# Replacements in a nanobody directed at a MoaD/ThiS family protein

The modelled nanobody covered a β-strand, a neighbouring helix and nearby loops on its target, a MoaD/ThiS family protein from *Xylanibacillus composti*. All structures and binding outcomes were computational estimates, and none was measured.

Target sequence: MKVMFSANGKLREALKGDVELYIEASSCSLHDAIRLVGEQLQPGQRDLLLDEDQHTVHQHILLAVNDEMVTEDEWLRDGDRISVLMPMAGG

Starting nanobody: QVQLVEYGGGSVQAGGYLRLSCVASGSTSGIDIMGWYRQAPGKERELVASILNGIISSYADSVKGRFTISRDNAKNTVYLQMNSLKPEDTAVYYCAAKERGARRRTYWGQGTQVTVSS

The two are predicted to dock like this:
């Protein structure tokens, strides 16, 4: 199966666009998909997406699958669109 | 400790193919992510392909459709099938493995040279 990963803000710049994931299973967890996308990031940029100490998605990150808000425990299906939204921080 | 050994590097003409393999040995039960990186002269090491649990894979845009990563969990071996090789694929290719858990230890192989001539 295939899913698409999209982000906004600095995370999108760090990923250099959308990321396609290829999954040889009928489903996979969103958490595992996000961990693999983290490998596309330079080591200094992975903190935009993942909590280094716990290997979980940062609590400030908003996750959606097909435009519906989800948690990282969500299961993915073929053709799903994952959106990762970084909150905009003010100075 | 985990030790990684790469095999299958060499020289080929453009349009050719190679298959790299990387055998992991030692305490491998905690390894869930394996991947291939490459480094060309004067460039930074870049991710080529990675695979999680043998089932979820991702590729650099420059190799999509040409390279395929796979893993044989029983043999603790990861493969990179490289088709339609181009001179810009010339690099030292490194196998990498990462442990699941609170500490992200990355193990690296010694690297294998791939040279693609026009």
């Amino acid at each position: 199966m295939k899913v698409m990963f999209s982000a906004n803000g600095k995370l999108r710049e760090a990923l250099k666009g959308d990321v396609e994931l290829y999954i040889e299973a009928s489903s996979c967890s969103l958490h595992d998909a996000i961990r693999l996308v983290g490998e596309q990031l330079q080591p200094g940029q992975r903190d935009l997406l993942l909590d280094e100490d716990q290997h979980t998605v940062h609590q400030h990150i908003l996750l959606a699958v097909n435009d519906e808000m989800v948690t990282e425990d969500e299961w993915l299906r073929d053709g799903d669109r994952i959106s990762v939204l970084m909150p905009m921080a003010g100075g | 400790q985990v030790q990684l050994v790469e095999y299958g590097g060499g020289s080929v003409q453009a349009g050719g193919y190679l298959r790299l393999s990387c055998v992991a040995s030692g305490s491998t039960s905690g390894i869930d992510i394996m991947g291939w990186y490459r480094q060309a002269p004067g460039k930074e090491r870049e991710l080529v392909a990675s695979i999680l649990n043998g089932i979820i894979s991702s590729y650099a845009d420059s190799v999509k459709g040409r390279f395929t990563i796979s893993r044989d969990n029983a043999k603790n071996t990861v493969y990179l099938q490289m088709n339609s090789l181009k001179p810009e694929d010339t690099a030292v290719y490194y196998c990498a493995a990462k442990e699941r858990g609170a500490r992200r230890r990355t193990y690296w192989g010694q690297g294998t040279q791939v040279t693609v001539s026009s």

Residues were numbered sequentially along each chain, without an antibody numbering scheme. Each mutant was compared with the template, the best design up to that point.

## 1. Ser58→Asn/Arg100→Phe

Ser58→Asn/Arg100→Phe was predicted to be harmful. It placed an amide in CDR2 and exchanged a CDR3 charge for an aromatic ring. Neither the mutant nor the starting nanobody could be placed reliably on the target, so contacts offered no explanation. The starting sequence remained the template.

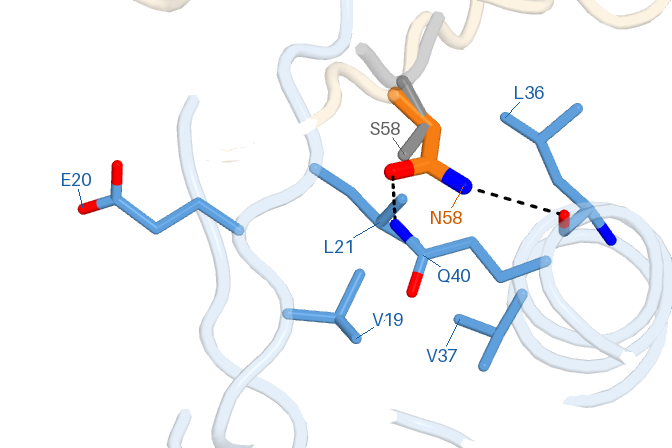
Ser58→Asn, with the old side chain in gray, the new in orange, and target residues including Leu21, Leu36 and Gln40 in blue. In every panel, a dashed line is a polar contact in that particular model; the description keeps to bonds found in a majority of the models.

## 2. Gly101→Asp/Arg103→Gln

With Gly101→Asp/Arg103→Gln in CDR3, the nanobody was more likely to bind, by the model, and became the template. A defined pose emerged, with Asp101 grazing target His55 and Gln103 grazing target Asp53 and Gln54. Such light contacts explained little, although replacing a flexible glycine or reducing the loop's positive charge may have helped.

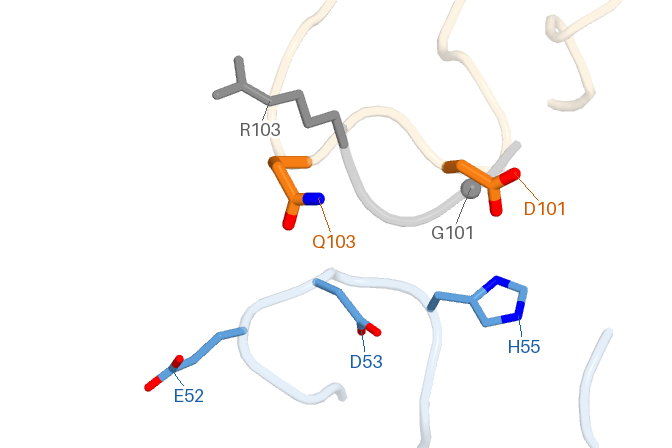
Gly101→Asp/Arg103→Gln with target Glu52, Asp53 and His55.

## 3. Leu52→Asn/Asp101→His

Leu52→Asn/Asp101→His was predicted to be very harmful and was discarded. In the template, CDR2 Leu52 lay against Asp32, Arg35 and Leu36 of the target helix, while Asp101 only brushed target His55. The mutant had no reliable pose. A polar amide probably suited the helix surface less well than leucine, but the two replacements were not separated.

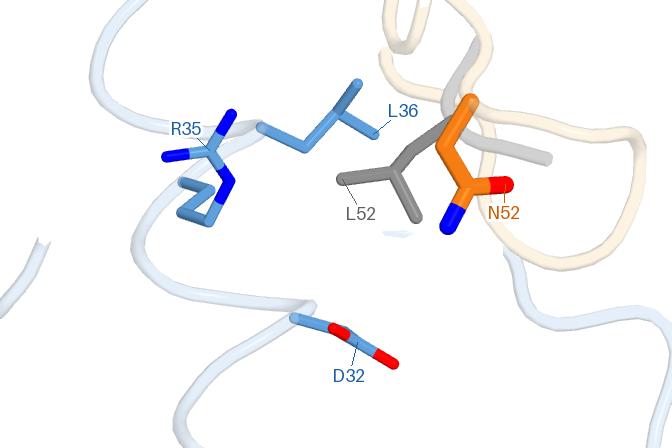
Leu52→Asn with target Asp32, Arg35 and Leu36.

## 4. Lys98→Arg/Thr106→Ala

The CDR3 pair Lys98→Arg/Thr106→Ala was predicted to be helpful and was carried forward. Arg98 kept lysine's salt bridge to target Glu39 and added packing against target Arg46, a like charge that had already been close. Flat guanidinium groups can stack despite their charge, which may explain the fit.

Elsewhere, framework Tyr37 gained a hydrogen bond to the target Glu39 backbone, and binder Arg104 a salt bridge to target Asp53. Position 106 made no lasting contact before or after, though an indirect contribution remained possible.

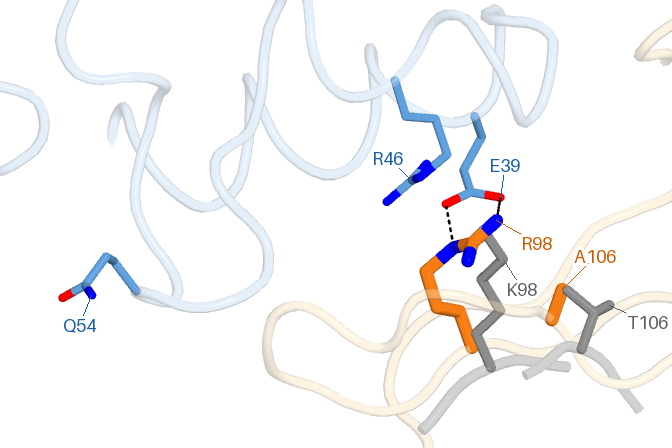
Lys98→Arg/Thr106→Ala with target Glu39, Arg46 and Gln54.

## 5. Ser57→Ile/Arg98→His

By the model, Ser57→Ile/Arg98→His made binding far less likely, and the template stood. CDR2 Ser57 had formed a backbone hydrogen bond with Tyr22 of the target strand, and Arg98 had paired with target Glu39. The mutant could not be placed with confidence. Histidine, shorter and mostly neutral, probably could not sustain that salt bridge, although isoleucine may also have contributed.

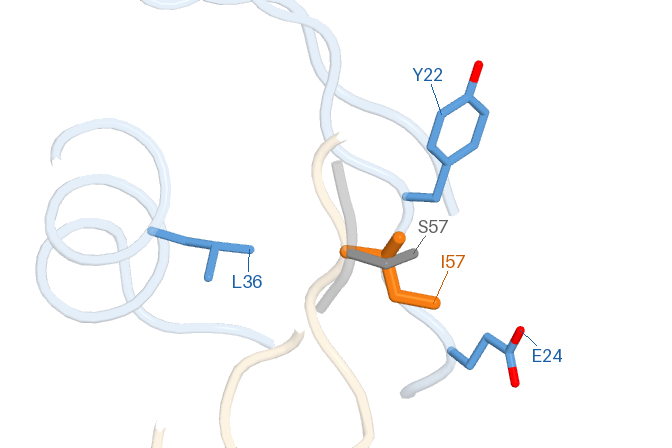
Ser57→Ile with target Tyr22, Glu24 and Leu36.

## 6. Ser57→Val/Arg104→Tyr

Ser57→Val/Arg104→Tyr was predicted to be harmful and was dropped. Val57 preserved the backbone bond to target Tyr22. In CDR3, Tyr104 packed against target Arg35, Leu50, Glu52 and His55 and bonded to the His55 backbone, replacing arginine's salt bridge to Asp53 and hydrogen bond to Glu52. Binder Ser58 also lost its bond to target Glu20. The added packing apparently did not repay the lost polar interactions.

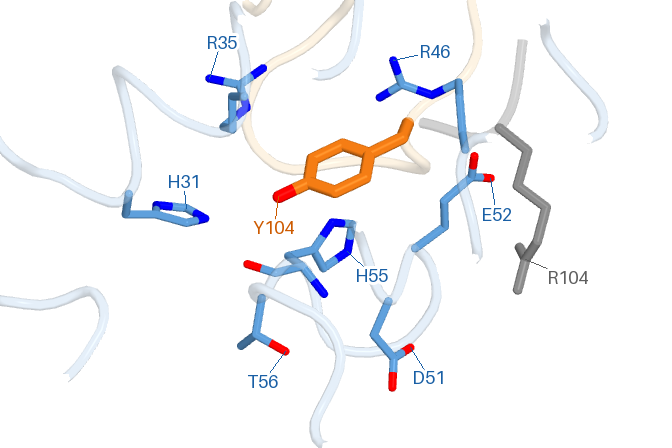
Arg104→Tyr with target residues including Arg35, Glu52 and His55.

## 7. Asn53→Thr/Ser57→Pro

The CDR2 mutant Asn53→Thr/Ser57→Pro was much less likely to bind, by the model, and was set aside. Thr53 lost asparagine's faint contact with target Asp32, and the pose shifted. The backbone at position 57 bonded to target Glu24, formerly the partner of binder Ile55, while binder Tyr59 took over target Tyr22. Proline lacks a backbone NH, which may have encouraged this slip in strand pairing.

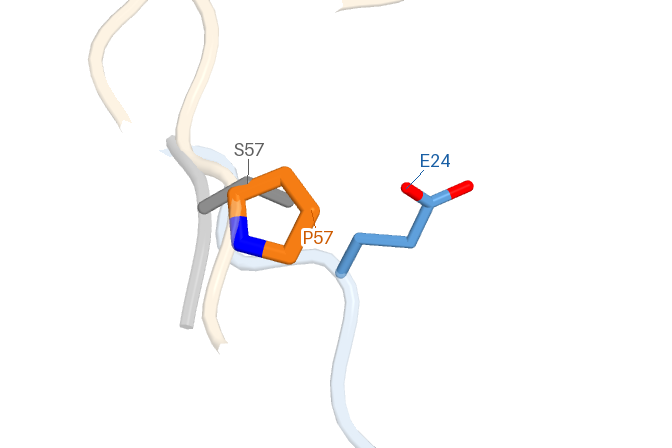
Ser57→Pro with target Glu24, the old binder laid onto the new pose.

## 8. Ser57→Phe/Ser58→Asn

Ser57→Phe/Ser58→Asn was predicted to be helpful, and both replacements entered the template. Phe57 retained the backbone bond to target Tyr22 and added packing against Tyr22 and Glu24. Asn58 kept serine's hydrogen bond to target Gln40, gave up the one to Glu20, and settled against Leu21 and Leu36.

Binder Ile33 gained contact with target Leu36, although Ser50 and Ile55 each lost some packing. Because Asn58 had also appeared in the unfavorable first mutant, its value may have depended on context, or the aromatic ring may have supplied the gain.

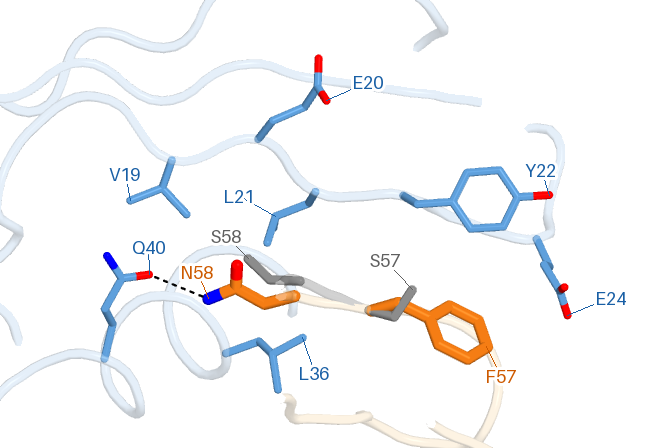
Ser57→Phe/Ser58→Asn with target residues including Leu21, Tyr22, Glu24, Leu36 and Gln40.

## 9. Ile51→Val/Ile55→Tyr

Ile51→Val/Ile55→Tyr in CDR2 made binding more likely, by the model, and gave the new template. Tyr55 maintained the backbone bond to target Glu24 and added packing against Ile23 and Ala25. Position 51 only skimmed target Leu36 with either side chain. Broader coverage of the strand's end by tyrosine was the more plausible cause, though it was not tested alone.

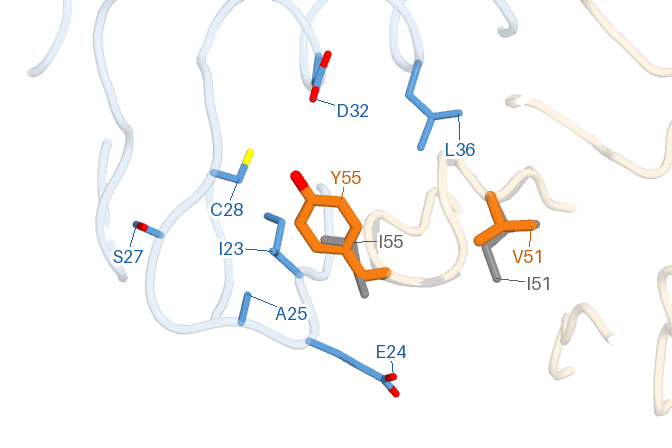
Ile51→Val/Ile55→Tyr with target residues including Ile23, Glu24, Ala25 and Leu36.

## 10. Tyr55→Ile/Phe57→Leu

Tyr55→Ile/Phe57→Leu was predicted to be strongly harmful, so both aromatics stayed. Ile55 barely reached target Glu24 and Ala25, and the backbone bond from position 57 moved from target Tyr22 to Glu24. Binder Ile33 and Ile56 lost target Leu36, and Asn58 lost its bond to target Gln40. The rings may have helped hold the strands in register, although earlier templates had kept that pairing without them.

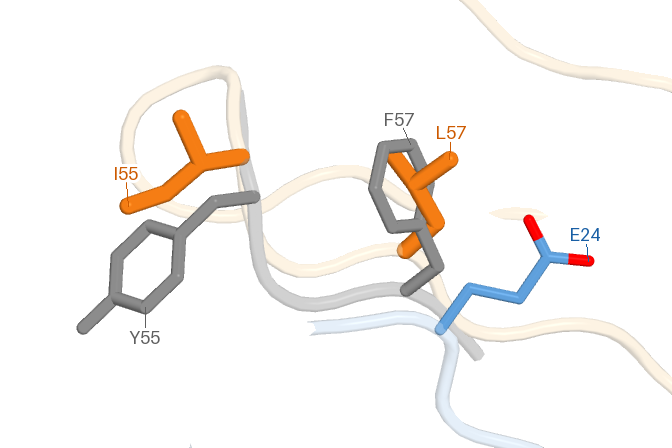
Tyr55→Ile/Phe57→Leu with target Glu24, the old binder superimposed on the new pose.

## 11. Leu52→Val/Arg98→Tyr

After Leu52→Val/Arg98→Tyr, modelled binding was far less likely, and the template was retained. No dependable pose remained. Valine may have been too short to reproduce leucine's packing on the target helix, and tyrosine had no charge to offer target Glu39. Either loss could have dominated.

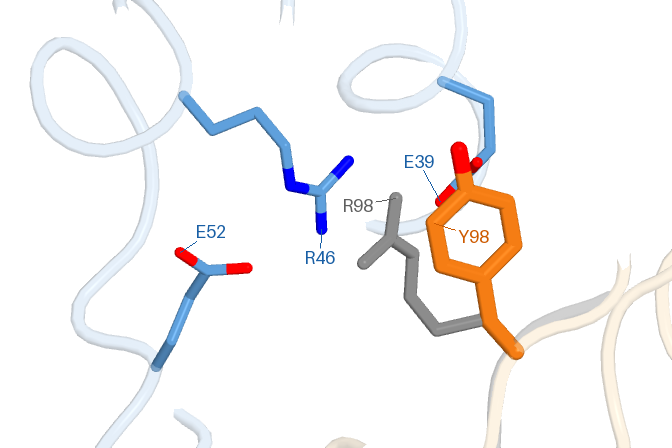
Arg98→Tyr with target Glu39, Arg46 and Glu52, the mutant laid onto the earlier design's pose.

## 12. Phe57→Thr/Arg98→Lys

Phe57→Thr/Arg98→Lys was predicted to be very harmful and was not kept. The template's contacts with target Tyr22, Glu24, Glu39 and Arg46 gave way to an uncertain placement. Lys98 had supported a defined pose earlier, so suspicion fell on exchanging the ring for a small, branched threonine, or on the two replacements together.

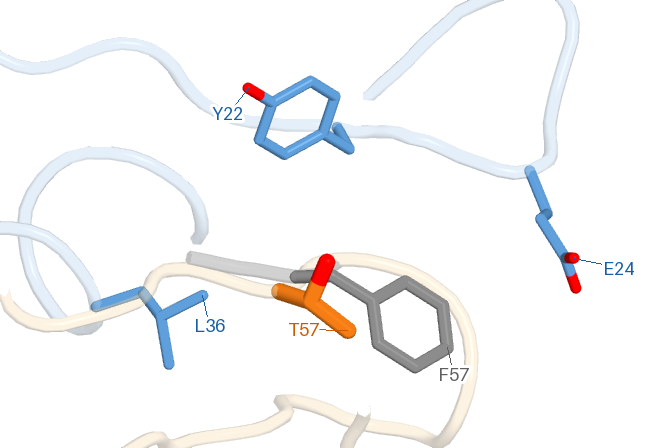
Phe57→Thr with target Tyr22, Glu24 and Leu36.

## 13. Val51→Ala/Asp101→Thr

The Val51→Ala/Asp101→Thr mutant was less likely to bind, by the model, and was discarded. Ala51, like valine, hardly touched target Leu36. The template's Asp101 made a backbone hydrogen bond to target His55, whereas Thr101 merely brushed it, and binder Gln103 lost its packing against target Arg35 and His55. This suggested a loosened CDR3.

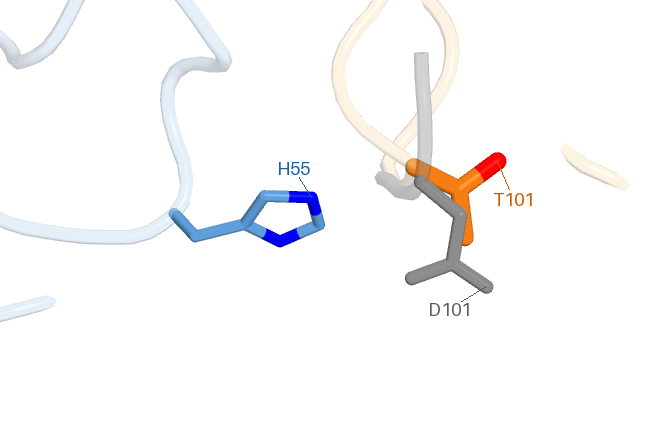
Asp101→Thr with target His55.

## 14. Val51→Ala/Ala102→Ser

Val51→Ala/Ala102→Ser was predicted to be harmful, leaving the template unchanged. Ser102 in CDR3 added a glancing contact with target Glu52 to alanine's with His55, and Ala51 stayed marginal. Binder Gln103 again lost target Arg35 and His55. Since this mutant and the previous one shared Ala51, valine may have supported the binding loops indirectly.

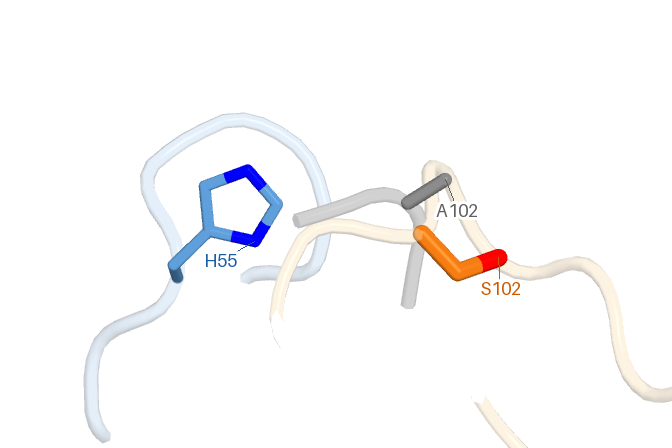
Ala102→Ser with target His55.

## 15. Phe57→Gly/Asn58→His

By the model, Phe57→Gly/Asn58→His left the nanobody much less likely to bind, and it was rejected. His58 reproduced asparagine's contacts with target Leu21, Leu36 and Gln40. Gly57, however, lost the ring's packing, and its backbone bond moved from target Tyr22 to Glu24. Binder Tyr55 also lost target Ile23. The missing ring and added flexibility were the likelier causes.

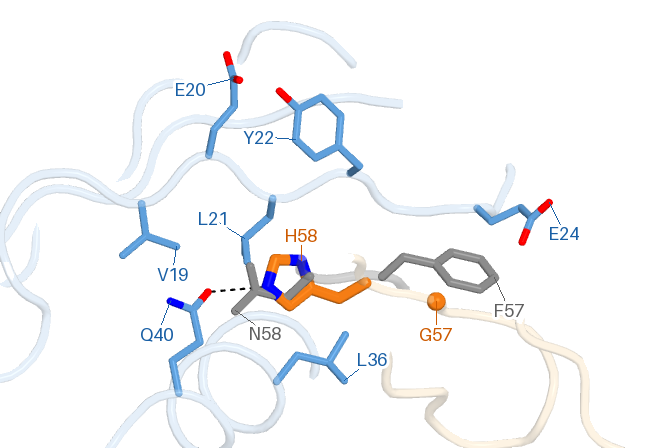
Phe57→Gly/Asn58→His with target residues including Leu21, Tyr22, Glu24 and Gln40.

## 16. Leu52→Gln/Ile56→Leu

Leu52→Gln/Ile56→Leu in CDR2 was predicted to be severely harmful and was not adopted. Leu52 had rested on the target helix, and Ile56 had spanned strand and helix through target Ile23, Cys28, Asp32 and Leu36. The mutant lacked a credible pose. Added polarity at 52, altered branching at 56, or both may have spoiled this packing.

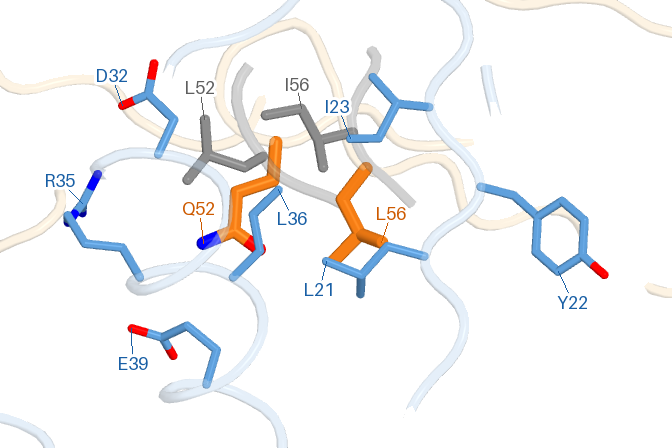
Leu52→Gln/Ile56→Leu with target residues including Ile23, Asp32, Arg35 and Leu36.

## The final design and what the target favored

Mutant 9 was the best design, far more likely to bind than the starting nanobody, by the model. It carried Ile51→Val/Ile55→Tyr/Ser57→Phe/Ser58→Asn in CDR2 and Lys98→Arg/Gly101→Asp/Arg103→Gln/Thr106→Ala in CDR3.

Final sequence: QVQLVEYGGGSVQAGGYLRLSCVASGSTSGIDIMGWYRQAPGKERELVASVLNGYIFNYADSVKGRFTISRDNAKNTVYLQMNSLKPEDTAVYYCAARERDAQRRAYWGQGTQVTVSS

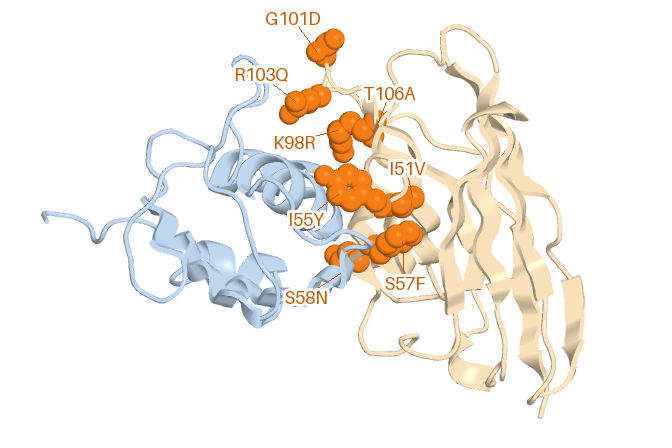
The final complex, with the target in pale blue, the binder in pale orange and side chains that differ from the start as orange spheres.

The predictions favored a CDR2 paired backbone to backbone with the target strand, with aromatic residues at binder positions 55 and 57 bonded to target Glu24 and Tyr22, respectively. Hydrophobic Ile33, Leu52 and Ile56 of the binder gathered around target Leu36, while Asn58 bonded to target Gln40. In CDR3, they favored arginines at 98 and 104 for target Glu39 and Asp53, and polar Asp101 and Gln103 beside target His55.

Because replacements came in pairs, individual effects remained inferences. With that limit, the predictions argued against shorter or polar side chains at binder position 52, alanine at 51, loss of positive charge at 98 or 104, and CDR2 changes that shifted the strand pairing.